Side-chain edits in a nanobody designed against a Paenibacillus DUF6171 protein

The target is a DUF6171 family protein from Paenibacillus, possibly a single domain of it. Its site combines helical surface with several loops and mixes hydrophobic and charged residues.

Target sequence: MATPPCRGCPGAMEVTAEQIVRLTDVVRRTPSDCVPDDVYEQRLVRCRECESLLDSHTCRHCGCFVQVRALLKERGCPYPGGSRWAV

Starting nanobody: QVQLVETGGGLVQPGGSLRLSCAASGFDISYSPHGWARQVPGKGLEWVSYIDASDDTIYQDSVKGRFTISRDNAKSTVYLQMNSLKPEDTAVYYCATFRYDYEKGRSELSWGQGTQVTVSS

Numbering is sequential along each chain and follows no antibody scheme. All structures and effects described here come from a computer model's assessment of the interface, not from measurement.

At the start, the nanobody's CDR2 lies against target C62 to F65 and reaches target R69 and R75. CDR3 runs along target A12 to V15 and touches target L54 and D55, while framework residues meet the target's N-terminus and the helix carrying L23. Each mutant is compared with the working design, the best one so far.

Y100D is a large predicted loss. In the working design, this CDR3 tyrosine packs against target L54 and D55, and with aspartate the model cannot place the binder with confidence. The edit probably removes a useful broad surface while bringing a negative charge close to the target's own aspartate.

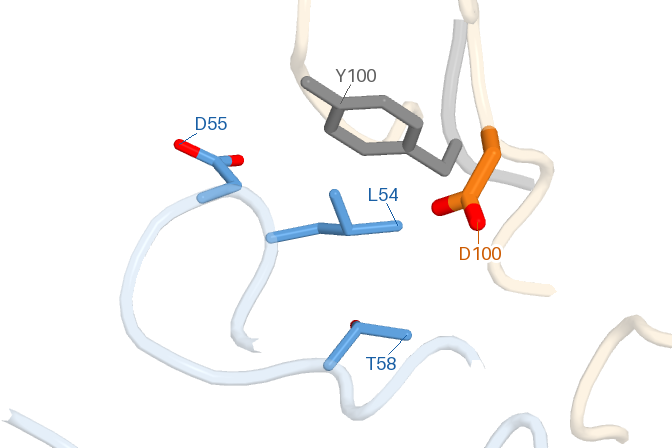
Y100D laid onto the earlier design's pose near target L54, D55 and T58, with the old side chain gray, the new one orange and target residues blue. The close-ups each come from a single predicted structure, whose polar contacts are dashed; the text goes by what most predictions agree on, which may be fewer bonds.

With F98L, predicted affinity decreases. The CDR3 phenylalanine rests on target V15 and F65, whereas the leucine mutant has no reliable pose. Leucine is also hydrophobic, but it is smaller and may fill the space between these residues less well than a flat ring.

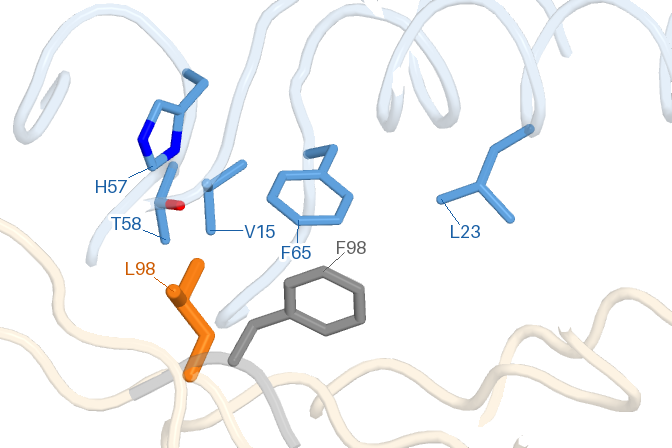
F98L with target V15, L23, H57, T58 and F65.

Y50F is predicted to be harmful. This CDR2 tyrosine packs on target L23 and F65 and hydrogen-bonds to the backbone of F65. The mutant's placement is uncertain, so its contacts cannot be read. Since phenylalanine keeps the ring and lacks only the hydroxyl, that polar group appears to matter.

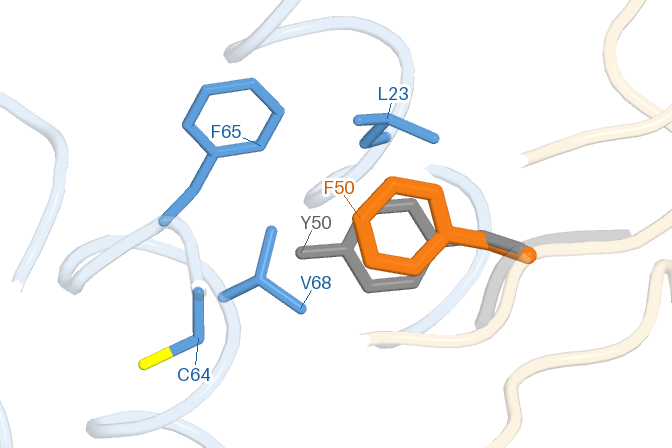
Y50F beside target L23, C64, F65 and V68.

The F98I mutant is less likely to bind, by the model. Again the ring against target V15 and F65 is gone, and no dependable pose emerges. Isoleucine branches closer to the backbone than leucine, yet both lose ground, suggesting that hydrophobicity alone is insufficient here.

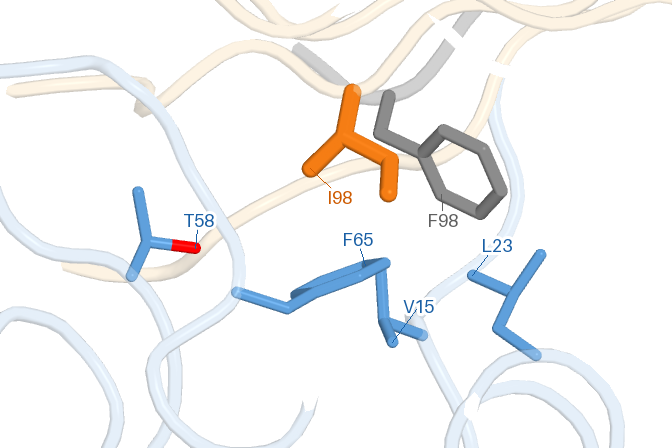
F98I among target V15, L23, T58 and F65.

Y59F+S107D is predicted to be strongly deleterious. Binder Y59 only grazes target V26, but S107 in CDR3 packs on target V15, pairs backbones with it and makes a backbone hydrogen bond to target D55. The model finds no convincing arrangement for the mutant. A new carboxylate near target D55 is a plausible cause, although the edits are not separated.

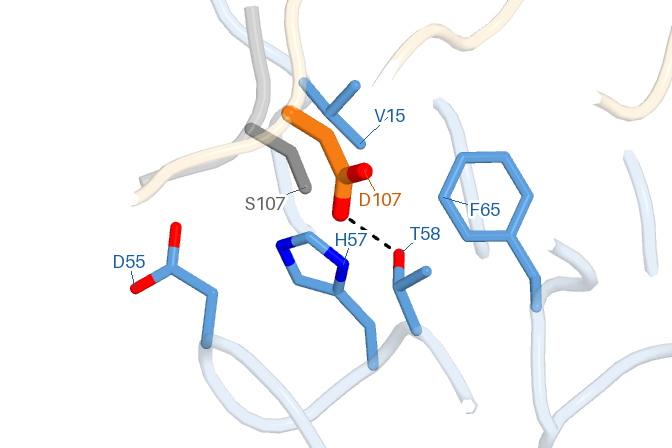
S107D near target V15, D55, H57, T58 and F65.

D56A brings a predicted gain. The CDR2 aspartate forms salt bridges with target R69 and R75, while alanine simply packs on R75. Binder S54 gains a hydrogen bond to target R69, and binder A53 shifts its packing from target G63 to C62. Binder P33 loses its packing on target F65, and binder Y50 its hydrogen bond there.

These contacts do not readily explain the gain. Exposed salt bridges can be worth little, because charged groups must shed water to form them, and that may apply here. D56A enters the working design.

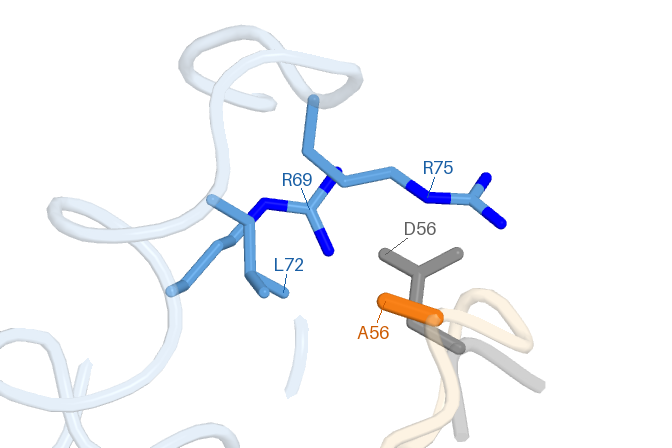
D56A facing target R69, L72 and R75.

S54G+Y102Q is predicted to be neutral. Glycine gives up the serine's hydrogen bond to target R69, and glutamine does not maintain the tyrosine's packing on target L54. Elsewhere, binder Y50 gains contact with target V68 and binder Y94 loses contact with target P5. The lost interactions seem dispensable or compensated, and neither edit is kept.

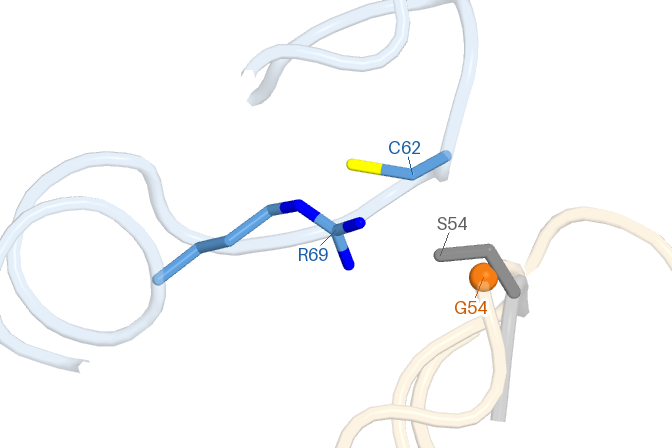
S54G next to target C62 and R69.

Predicted affinity decreases sharply with S107W. In the working design, this serine hydrogen-bonds to target T58 in addition to its contacts with target V15 and D55. With tryptophan, the binder has no trustworthy pose. The large, rigid ring system probably cannot fit where the binder's backbone lies so close to the target.

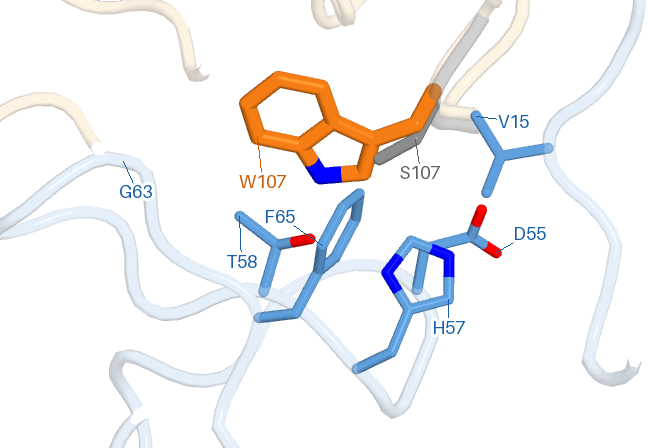
S107W amid target V15, D55, H57, T58, G63 and F65.

D52E+S107R gives a predicted loss. Glutamate preserves the aspartate's packing on target C64 and salt bridge with target R69, and also packs on that arginine. Binder R107 retains the serine's contacts, adds packing on target H57, T58 and F65, and hydrogen-bonds to the backbone of target G63. However, binder A53 loses both its backbone pairing and its packing with target C62. Either longer side chain could be displacing CDR2, at a cost the added contacts do not repay.

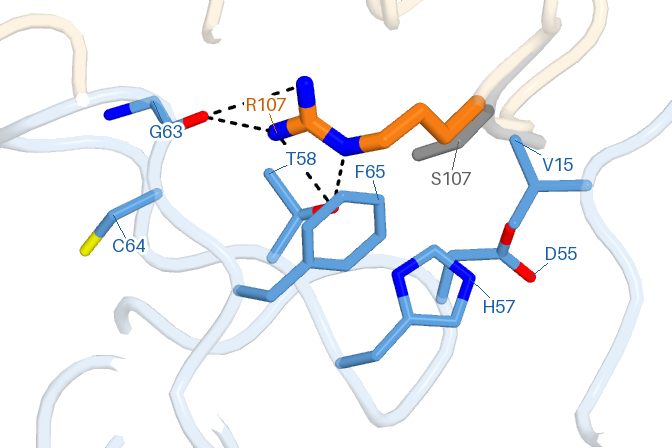
S107R with target V15, D55, H57, T58, G63, C64 and F65.

Y31G+S107T is more likely to bind, by the model. Position 31 in CDR1 only brushes target C62 and G63, before and after. Threonine preserves the serine's hydrogen bonds and adds packing on target H57 and F65, as might be expected from an extra methyl group. Binder W47 also gains a hydrogen bond to the backbone of target Q19, and binder L109 packs on that residue. This mutant alone cannot apportion the credit, and both edits are carried forward.

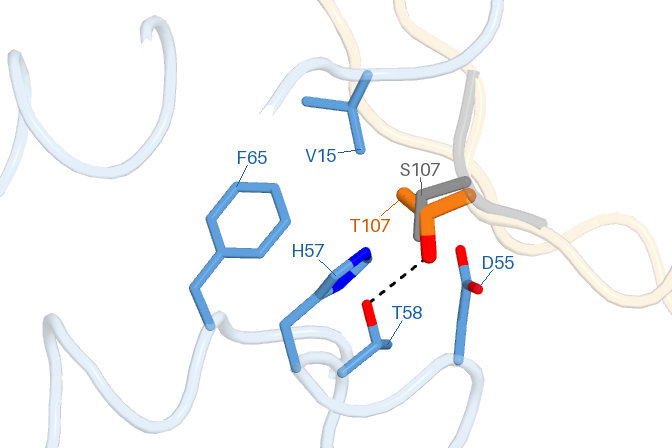
S107T against target V15, D55, H57, T58 and F65.

S54G+T107L is predicted to be very harmful. Binder position 54 makes only glancing contact in either form. Leucine keeps the threonine's packing and backbone bonds but has no hydroxyl for target T58. Binder L45 and W47 also lose contact with target M1, and W47 loses its bond to target Q19. Because S54G was part of a neutral pair earlier, leucine is the likelier cause, though it is not tested alone.

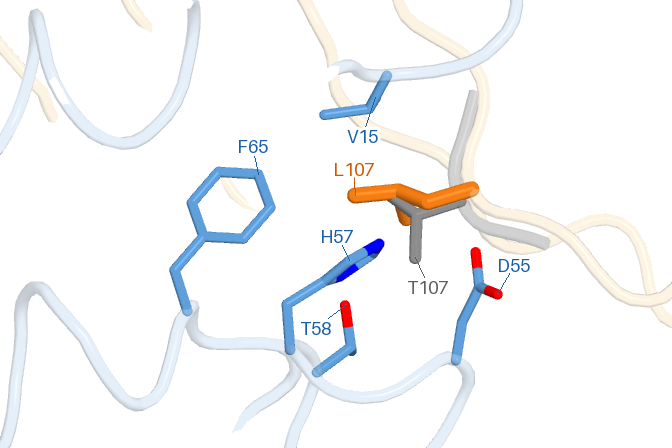
T107L beside target V15, D55, H57, T58 and F65.

P33A produces a large predicted gain. The CDR1 proline packs on target G63, whereas alanine only skims target G63 and C64, and binder Y50 gains packing on target V68. So small a contact change hardly accounts for the size of the effect. Removing proline's ring may relax the local backbone or let neighboring residues settle closer to the target. The working design now includes P33A.

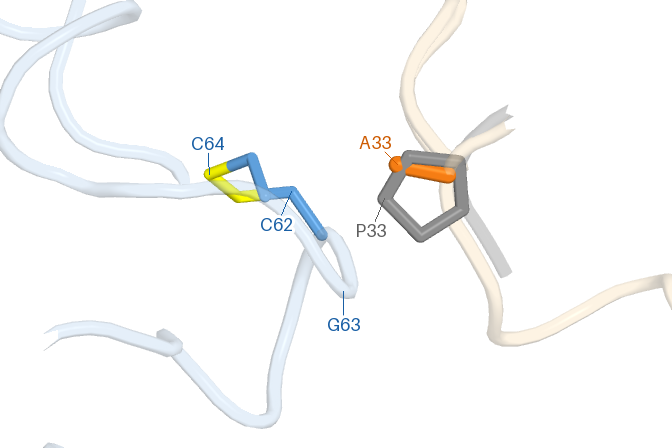
P33A near target C62, G63 and C64.

D101N leaves predicted affinity essentially unchanged. Neither side chain keeps a consistent contact with the target, which probably explains why removing this CDR3 charge matters so little. The aspartate stays.

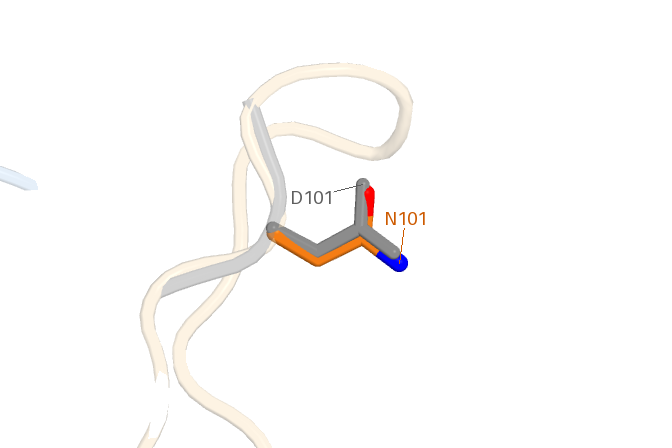
D101N, with no target residue close enough to be drawn.

I58V is predicted to be harmless. The CDR2 isoleucine touches target L23, V26, V27, V68 and L72, while the shorter valine retains only V26 and V27. This hydrophobic patch apparently tolerates less complete coverage. With no gain to show, the edit is not adopted.

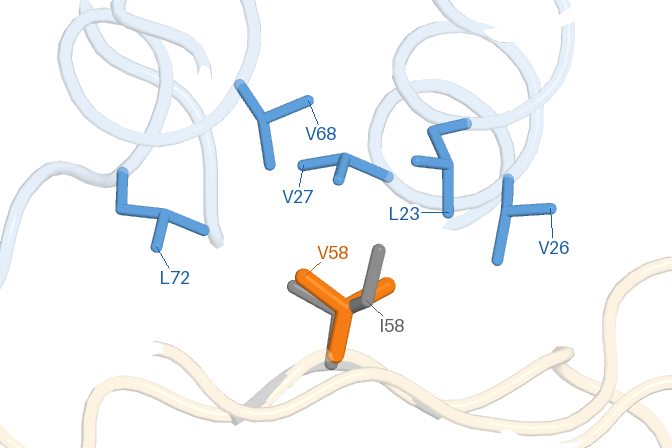
I58V over target L23, V26, V27, V68 and L72.

For Y50M, the result is a predicted loss. Methionine still packs on target L23 and F65, but lacks the tyrosine's contact with target V68 and its hydrogen bond to the F65 backbone, which the working design has regained. Binder I58 and L109 lose packing on target V26 and Q19, respectively, while binder S54 gains a bond to target R69. Together with Y50F, this suggests that a nonpolar side chain cannot do all of the tyrosine's work.

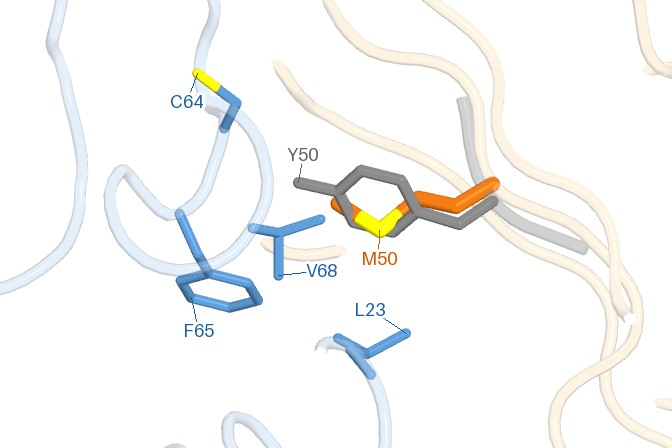
Y50M with target L23, C64, F65 and V68.

F98Y is far less likely to bind, by the model. Both rings pack on target V15, L23 and F65. In the mutant, binder T107 loses contact with target F65 and binder L109 with target Q19, while binder L45 picks up target P5. The added hydroxyl may crowd this hydrophobic spot or be buried without a partner. Given the leucine and isoleucine results, the position seems to need an aromatic ring with no polar tip.

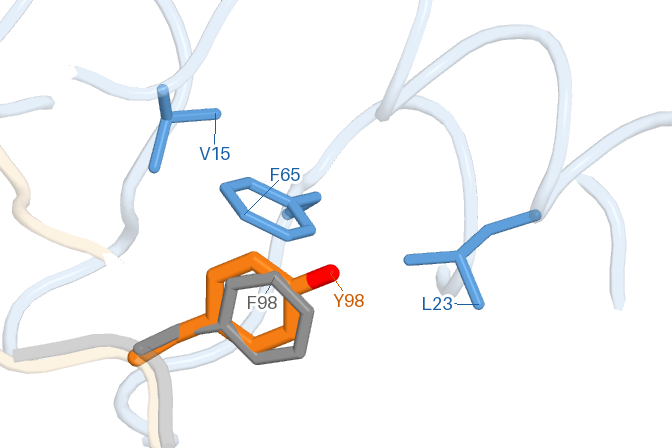
F98Y among target V15, L23 and F65.

Predicted affinity decreases with the reversion T107S. Serine keeps the hydrogen bonds to target V15, D55 and T58 but no longer packs on target F65, and binder F98 loses contact with target V15. This single edit isolates the threonine's methyl group, which appears to complete the local hydrophobic packing. It supports a role for S107T in the earlier gain, while the contribution of Y31G remains unknown.

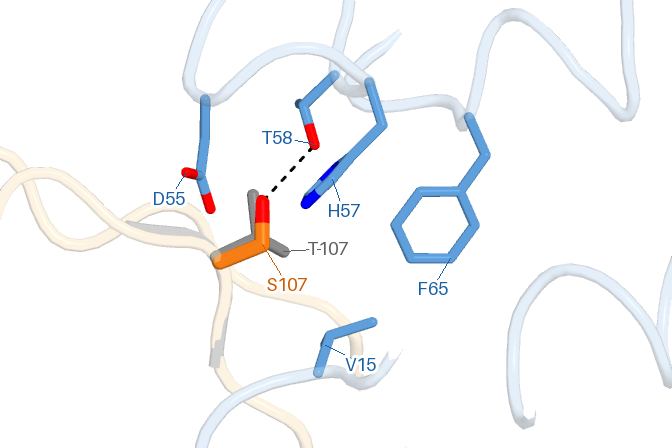
T107S near target V15, D55, H57, T58 and F65.

A53S+T107R is predicted to be highly deleterious. Serine keeps the alanine's contacts with target C62 and adds a hydrogen bond to its backbone. Arginine keeps the threonine's contacts, adds packing on target H57 and T58, and bonds to the backbone of target G63 and C64. Binder Y100 also gains contact with target T58. The richer contacts do not explain the loss. Burying charged or polar groups may be costly here, but arginine is never tested alone, so neither edit can be singled out.

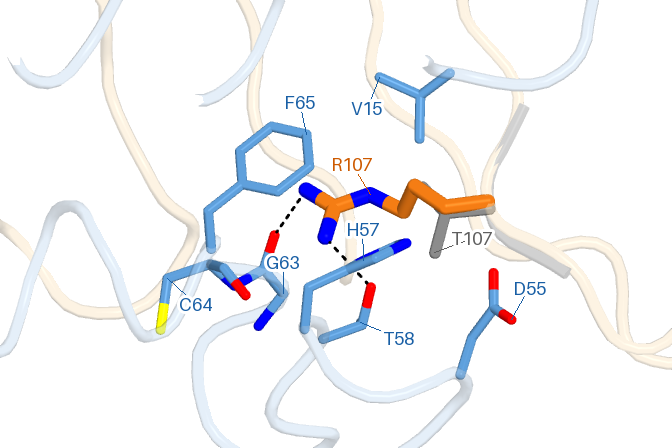
T107R with target V15, D55, H57, T58, G63, C64 and F65.

The best design overall carries Y31G+P33A+D56A+S107T. It has a confidently modelled interface and represents a large predicted gain over the start.

Final nanobody: QVQLVETGGGLVQPGGSLRLSCAASGFDISGSAHGWARQVPGKGLEWVSYIDASDATIYQDSVKGRFTISRDNAKSTVYLQMNSLKPEDTAVYYCATFRYDYEKGRTELSWGQGTQVTVSS

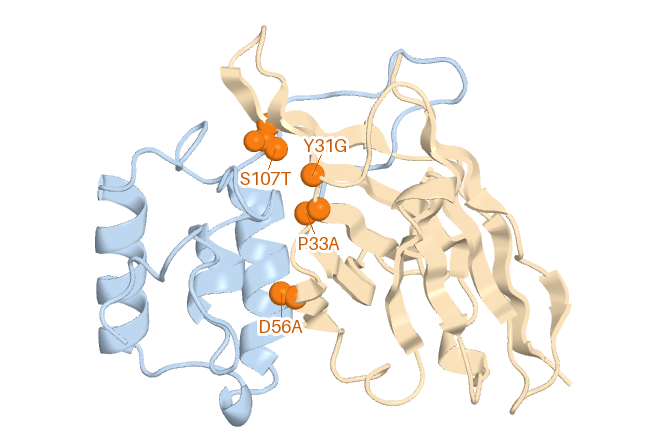
The whole final complex, with the target pale blue, the binder pale orange and side chains that differ from the start as orange spheres.

The predictions favor a binder that fits closely around target V15, L23 and F65. They prefer phenylalanine at binder position 98, and tyrosine at position 50, where the hydroxyl can reach the backbone of target F65. At binder position 107 they favor threonine, which is compact and offers both a hydroxyl for target T58 and a methyl for target F65. Binder Y100, lying over target L54 and D55, fares much better than aspartate.

The model also prefers alanine to proline at binder position 33 and to aspartate at 56, and accepts isoleucine or valine at 58. The final interface retains backbone pairing from binder A53, T107 and L109 to target C62, V15 and M13, respectively, along with the salt bridge from binder D52 to target R69 and framework packing by binder W47, though their individual worth is not isolated.

The predictions argue against aliphatic or hydroxyl-bearing replacements for binder F98, removing the hydroxyl of binder Y50, and placing acidic residues near target D55. Every mutant with a bulky or charged residue at binder position 107 is a predicted loss, although most carry a second edit. On this target, the model favors a close fit of well-chosen side chains over simply adding contacts.